# Design review: a minibinder against aspartate-ammonia lyase

The target is a bacterial aspartate-ammonia lyase, or possibly one domain of it.

Target sequence: MGKLPNNIVGVTGEYLVCAELGKKGILGLLTPKNNPLFDIVATSLDGKRSVAIQVKTMSNDNNQGWKLGKDICIKQNNDNLFVVLVNMKENENDFFIYQYDVLSERVEEVYNKYISTPKKNGSPRKDVNFRWFDFKEFTSDDYLRINNWGILGFD

Starting binder sequence: SQEEKNNATIAEYEVELAELEALAEKNFNAAQYKELIAKVRALVDKATAFVQNGAKLTRRLRRVMSRLNEVHSKAQKMVKREEAKERGEPVQ

Computed backbone of the complex, before any changes:
């Protein structure tokens, strides 16, 4: 499959998350596209628990990781706000589930290492408006999040 | 070949995973489930180091990781349930 437009990739990731939630009996509702903080409201069928989920989907022609905006590093202090990182594959998808502030700290750690490490030629790194979160930076704690829907707290 | 060696390593992880999955079905106390969690984390650490040392994160290895996370989540839930049982739970 060739490269998909970025807006299609994003919408596809949101539908994939909603589908996985539905398989677990959790109702996922898409928010309007201009909502700046989350894409999905997920609620238990009895209505007793609802959480907000931001979805970030890696492009289908990319296998290195996610390019995030620098605002991901702004903590929200909300235990019911989550991020699902979607790795879309031909036959199978992977989802990495984080509480928002946990991902914020992880991405900030990765960026601080990058910005504090000189280039190979010794020159300093430039400060940029995006934050890469690539598989090469993943630790065991990141891999413990793969397909780990229990993190959302509906069990 | 390196590919054959990598596949043998993943096969070893699959054997370890199956044992951990079987342990997760046993009736343990909280301390025993915490020990299971430690074993699961140790295997996740091994698989992470394997990838960091150059192995590709293949579909097969991702499935091992996903199943480990299911065992981890189940064991964590069981720790909470067993600790609550040890403290007694209010009925009302």
């Amino acid at each position: 499959m060739g490269k998909l437009p970025n807006n299609i990739v994003g919408v596809t990731g949101e539908y994939l998350v909603c589908a996985e939630l539905g398989k677990k009996g959790i109702l996922g509702l898409l928010t309007p596209k201009n909502n700046p903080l989350f894409d999905i409201v997920a609620t238990s069928l009895d209505g007793k628990r609802s959480v907000a989920i931001q979805v970030k989907t890696m492009s289908n022609d990319n296998n290195q990781g996610w390019k995030l905006g620098k605002d991901i590093c702004i903590k929200q202090n909300n235990d019911n706000l989550f991020v699902v990182l979607v790795n879309m594959k031909e036959n199978e998808n992977d989802f990495f589930i984080y509480q928002y502030d946990v991902l914020s700290e992880r991405v900030e750690e990765v960026y601080n290492k990058y910005i504090s490490t000189p280039k190979k030629n010794g020159s300093p790194r430039k400060d940029v408006n995006f934050r890469w979160f690539d598989f090469k930076e993943f630790t065991s704690d990141d891999y413990l999040r793969i397909n780990n829907w229990g993190i959302l707290g509906f069990d | 070949s390196q590919e054959e060696k990598n596949n043998a390593t993943i096969a070893e992880y699959e054997v370890e995973l199956a044992e951990l999955e079987a342990l997760a079905e046993k009736n343990f106390n909280a301390a025993q489930y915490k020990e299971l969690i430690a074993k699961v984390r140790a295997l996740v650490d091994k698989a992470t180091a394997f990838v960091q040392n150059g192995a590709k994160l293949t579909r097969r290895l991702r499935r091992v990781m996903s199943r480990l996370n299911e065992v981890h989540s189940k064991a964590q839930k069981m720790v909470k349930r067993e600790e609550a049982k040890e403290r007694g739970e209010p009925v009302q």

All structures here are computer models, and the effects on binding are predicted from them rather than measured.

## The target's polar backbone and Glu92

The first design makes N69Y in binder helix 3 and comes out far behind the starting sequence in the prediction. Asn69 hydrogen-bonds to the backbone of target Tyr143, Leu144 and Ile146 and rests against Leu144. The tyrosine variant cannot be placed reliably on the target, possibly because its ring is too bulky for a site so near the target's main chain.

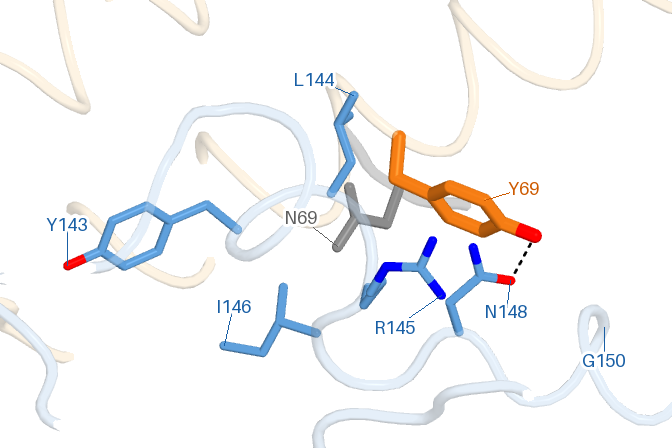
N69Y near target Tyr143, Leu144 and Ile146, with the old side chain in gray, the new one in orange and target residues in blue. These views use one predicted model apiece and draw its polar contacts as dashes; the text counts only contacts that most of the models share.

With the starting sequence still the current lead, R59N+R63E in helix 3 is computed to be unfavorable. Binder Arg63 forms a salt bridge with target Glu92, while Arg59 only grazes target Asn91 and Glu92. The new design's position is uncertain. Repulsion between Glu63 and the target glutamate is plausible, but the effects of the two substitutions cannot be separated.

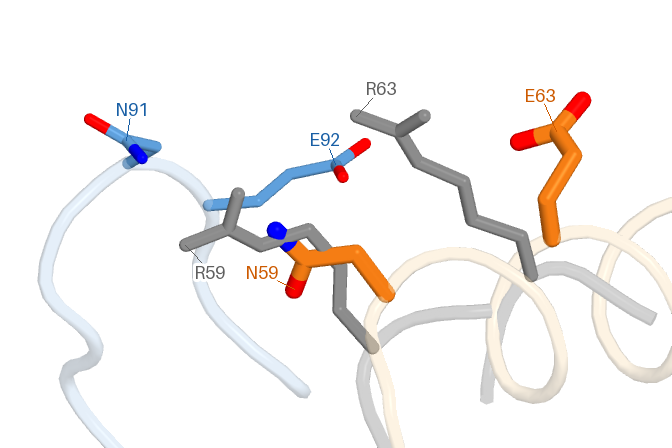
R59N+R63E beside target Asn91 and Glu92.

In helix 2, D45L+Q52I is computed to be strongly unfavorable. Binder Asp45 hydrogen-bonds to target Ser140, and Gln52 to the backbone of target Phe138. Neither hydrocarbon replacement can make such bonds, which may explain why no dependable complex emerges, although either change could be the main cause.

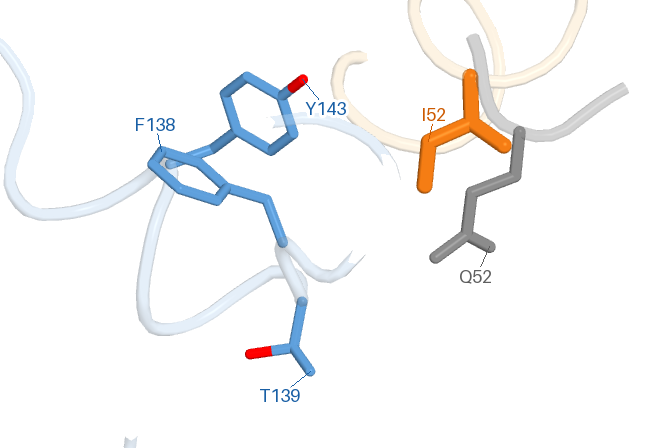
Q52I with target Phe138, Thr139 and Tyr143.

## Around target Leu144 and the salt bridges

R41L, also in helix 2, comes out level with the current lead in the prediction. Binder Arg41 pairs with target Asp141 and lies against Leu144. Leucine gives up the salt bridge but keeps the Leu144 contact, and binder Arg62 gains packing against target Asp94. The charge at position 41 therefore seems dispensable, but the substitution is not carried forward.

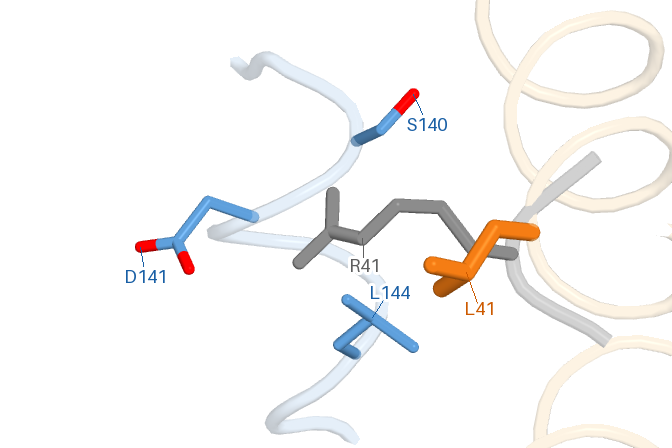
R41L next to target Ser140, Asp141 and Leu144.

The next design, N69W, falls far behind in the prediction. Tryptophan replaces the small amide that bonds to the target backbone around Leu144, and the model finds no convincing arrangement for the complex. As with tyrosine, a large, rigid ring probably fits this site poorly.

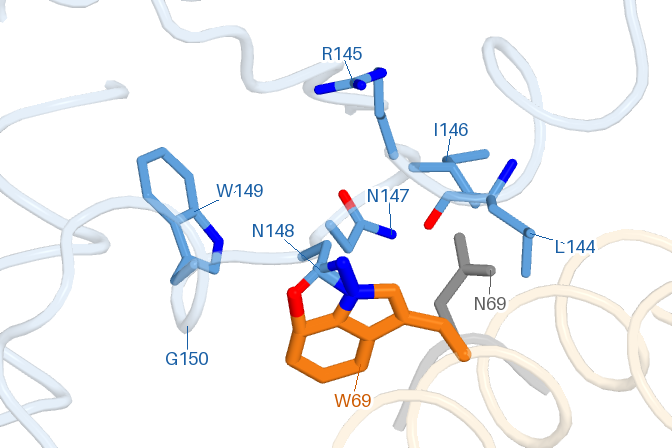
N69W among target Leu144, Ile146, Asn147 and Asn148.

R63K in helix 3 is computed to be about neutral. The arginine's salt bridge to target Glu92 disappears, and lysine makes no lasting contact in its place. That particular bridge appears to contribute little, though a positive charge near this acidic patch may still be useful. The current lead keeps Arg63.

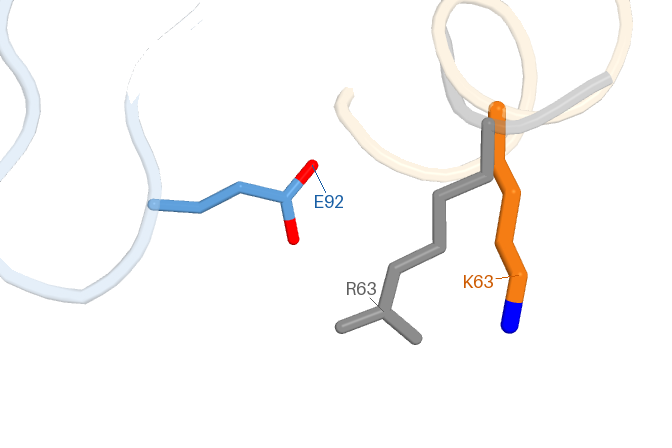
R63K opposite target Glu92.

For V44H in helix 2, the computed effect is unfavorable. Binder Val44 nestles against target Ser140 and Leu144, whereas the histidine design has no well-defined placement. A larger, more polar ring may be a poor match for a space that a compact hydrophobic side chain fills.

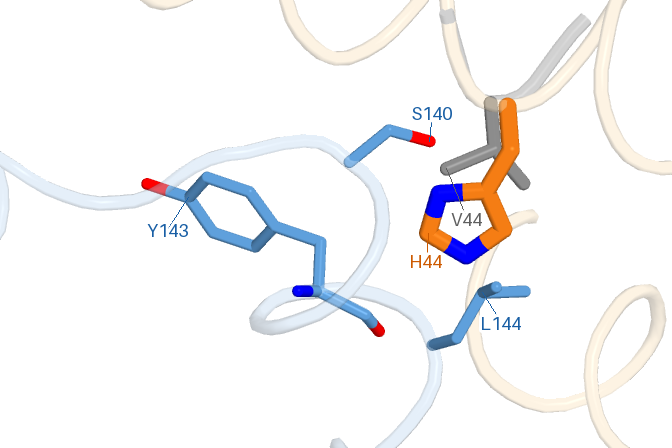
V44H facing target Ser140, Tyr143 and Leu144.

## The binder's loop and its flanking helices

L57Y, in the loop between helices 2 and 3, comes out ahead in the prediction. Leucine touches only target Tyr143, while tyrosine keeps that contact and also reaches Phe135. Elsewhere, binder Asn69 exchanges its hydrogen bond to the backbone of target Ile146 for packing against that residue. Broader contact among aromatic rings is the likely benefit, and this design becomes the current lead.

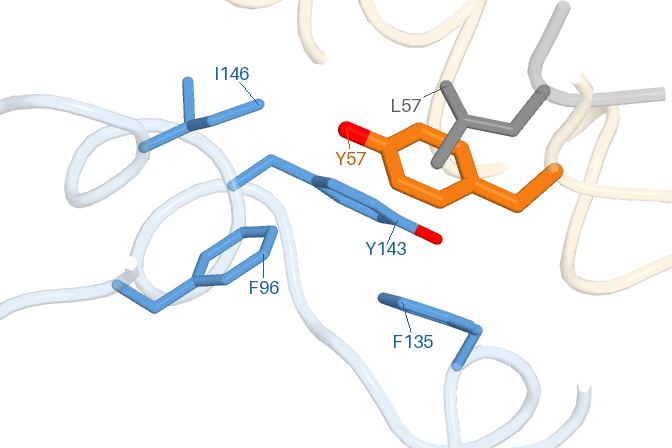
L57Y with target Phe96, Phe135, Tyr143 and Ile146.

Added to that lead, Q52L+R59L is computed to be highly unfavorable. In helix 2, Gln52 bonds to the backbone of target Phe138, and in helix 3, Arg59 now forms a salt bridge with target Glu92. Leucine can supply neither interaction, and the modelled binder has no clear docking position. Both designs with a hydrophobic residue at position 52 fare badly, which hints that the glutamine matters, but neither changes it alone.

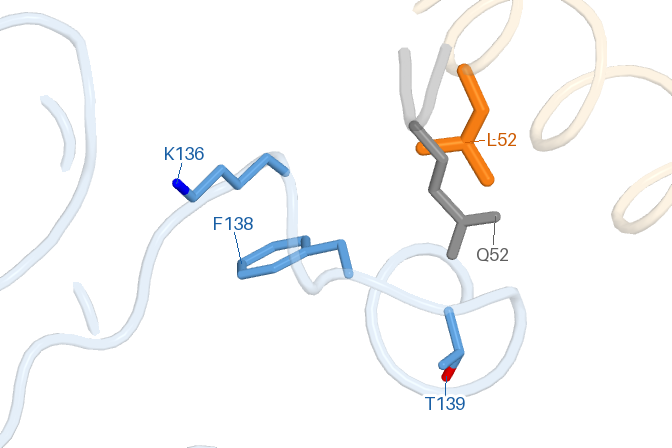
Q52L near target Lys136, Phe138 and Thr139.

The prediction puts R62P+S66F, both in helix 3, far behind the current lead. Binder Arg62 lies against target Lys89 and Asp94 and forms a salt bridge with the latter, while Ser66 hydrogen-bonds to target Asn147. The new complex is too uncertain for its contacts to be read. Proline may distort the helix, phenylalanine may crowd the serine's site, or both.

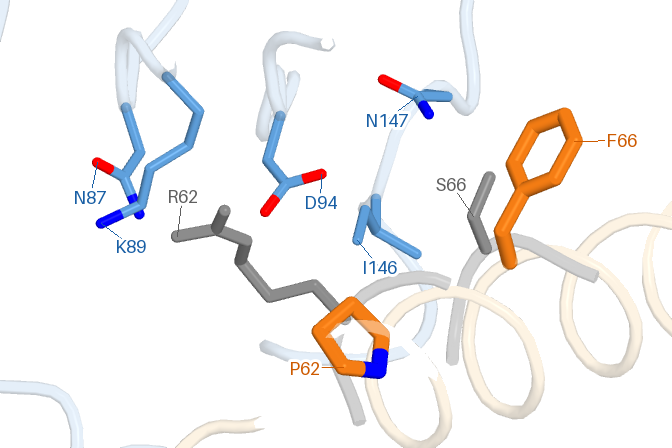
R62P+S66F alongside target Lys89, Asp94, Ile146 and Asn147.

N69H is computed to be unfavorable. In the current lead, Asn69 bonds to the backbone of target Tyr143 and touches Leu144 and Ile146. Histidine settles against target Ile146 and Asn148 but has neither a backbone hydrogen bond nor the Leu144 contact. This smaller ring seems to be accommodated without replacing what the amide provides.

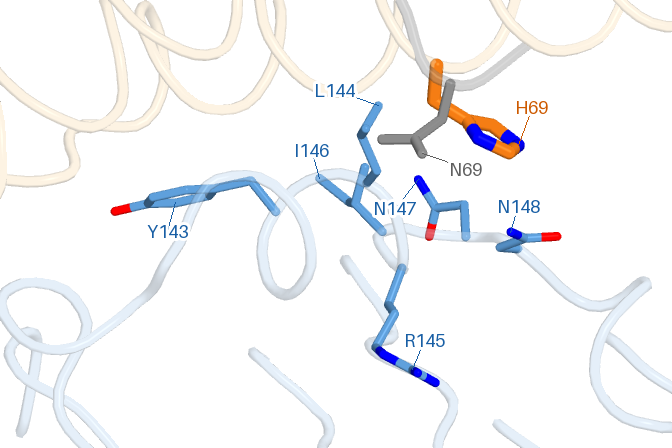
N69H beside target Tyr143, Leu144, Ile146 and Asn148.

The R41H+Y57W design comes out a long way behind in the prediction. It replaces both the helix 2 arginine that meets target Asp141 and Leu144 and the loop tyrosine that spans target Phe135 and Tyr143, and it yields no trustworthy binding geometry. Since leucine is tolerated at position 41, an oversized tryptophan is a reasonable suspect. Histidine differs from leucine, however, and could also be responsible.

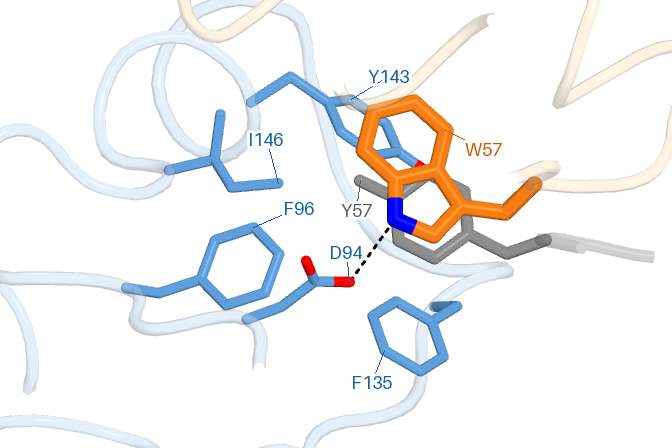
Y57W near target Phe96, Phe135 and Tyr143.

M65F+N69Q in helix 3 is computed to be strongly favorable. Binder Met65 contacts only target Tyr143, whereas Phe65 covers both Tyr143 and Ile146. Gln69 keeps the asparagine's packing against target Leu144 and Ile146, adds Asn148, and hydrogen-bonds to the backbone of Ile146 instead of Tyr143. Binder Arg41 loses its contact with Leu144.

The gain may reflect fuller hydrophobic coverage by the ring, the longer reach of a flexible amide, or the two together. Neither substitution is tested alone, and both pass into the new current lead.

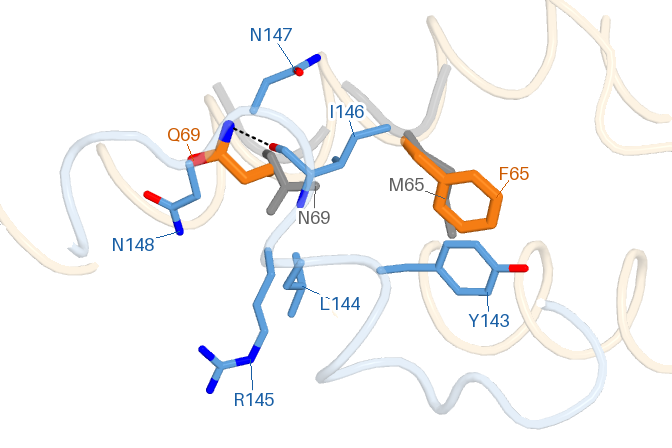
M65F+N69Q with target Tyr143, Leu144, Ile146 and Asn148.

## The target's acidic patch at Glu92 and Asp94

With R62S in helix 3, the design comes out ahead in the prediction. Arginine's salt bridge and packing with target Asp94 give way to a serine hydrogen bond to the same residue. Binder Val51 also gains contact with target Phe135, and binder Arg63 with target Glu92. A short, neutral side chain may let the helices settle more closely while removing a positive charge near target Lys89. Ser62 joins the current lead.

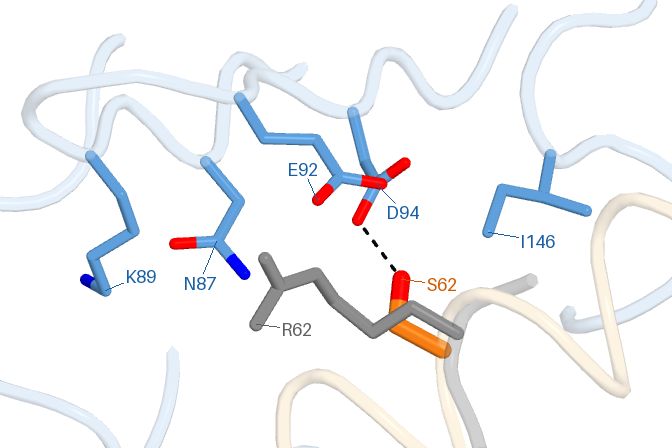
R62S among target Lys89, Glu92 and Asp94.

R59Y, near the start of helix 3, is computed to make essentially no difference. Arg59 at this stage simply leans on target Glu92, and tyrosine keeps that contact while adding a hydrogen bond. Binder Tyr57 gains a backbone hydrogen bond to target Gln64, and binder Arg63 a salt bridge with target Asp94. These added contacts do not explain the flat result, and Arg59 stays.

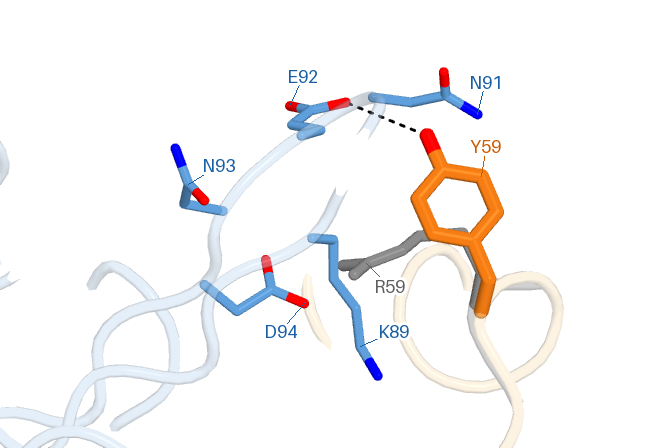
R59Y beside target Asn91, Glu92 and Asp94.

## The interface as a whole

The best design overall carries L57Y+R62S+M65F+N69Q. It comes out far ahead of the starting sequence in the prediction, and its interface is modelled with confidence.

Final binder sequence: SQEEKNNATIAEYEVELAELEALAEKNFNAAQYKELIAKVRALVDKATAFVQNGAKYTRRLSRVFSRLQEVHSKAQKMVKREEAKERGEPVQ

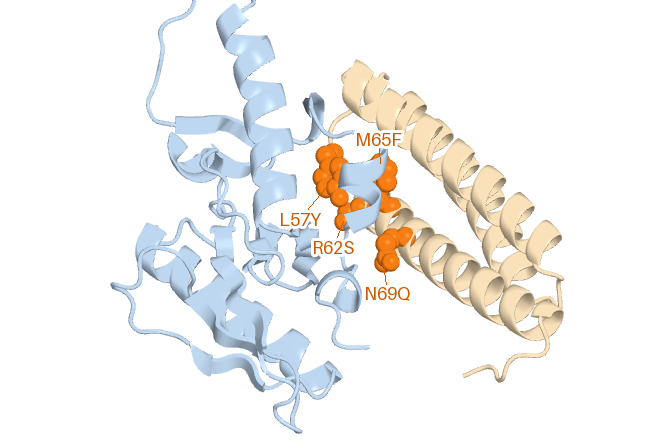
The whole final complex, with the target in pale blue, the binder in pale orange and the side chains that differ from the start as orange spheres.

The predictions favor a binder that covers the hydrophobic surface formed by target Phe135, Tyr143, Leu144 and Ile146. Tyrosine at binder position 57 and phenylalanine at 65 suit that surface, with the caveat that Phe65 is only assessed together with Gln69. A compact hydrophobic residue such as valine suits position 44. Binder Thr48, Val51 and His72 add packing but are never varied.

Around this core, the models favor polar side chains that can hydrogen-bond to the target: an amide at position 69 for the backbone near Ile146, and a small serine at 62 for Asp94. Binder Asp45, Gln52 and Ser66 are sensible to retain, although the evidence comes only from paired substitutions. Individual salt bridges appear less important, as leucine at 41 and lysine at 63 each lose one with little predicted effect, and position 59 accepts tyrosine as readily as arginine.

The predictions argue most directly against aromatic rings at position 69 and histidine at 44. They also disfavor R59N+R63E, D45L+Q52I, Q52L+R59L, R62P+S66F and R41H+Y57W as combinations. Those results suggest caution with negative charge near target Glu92, hydrophobic replacements for hydrogen-bonding residues, proline within helix 3, and a ring larger than tyrosine at position 57.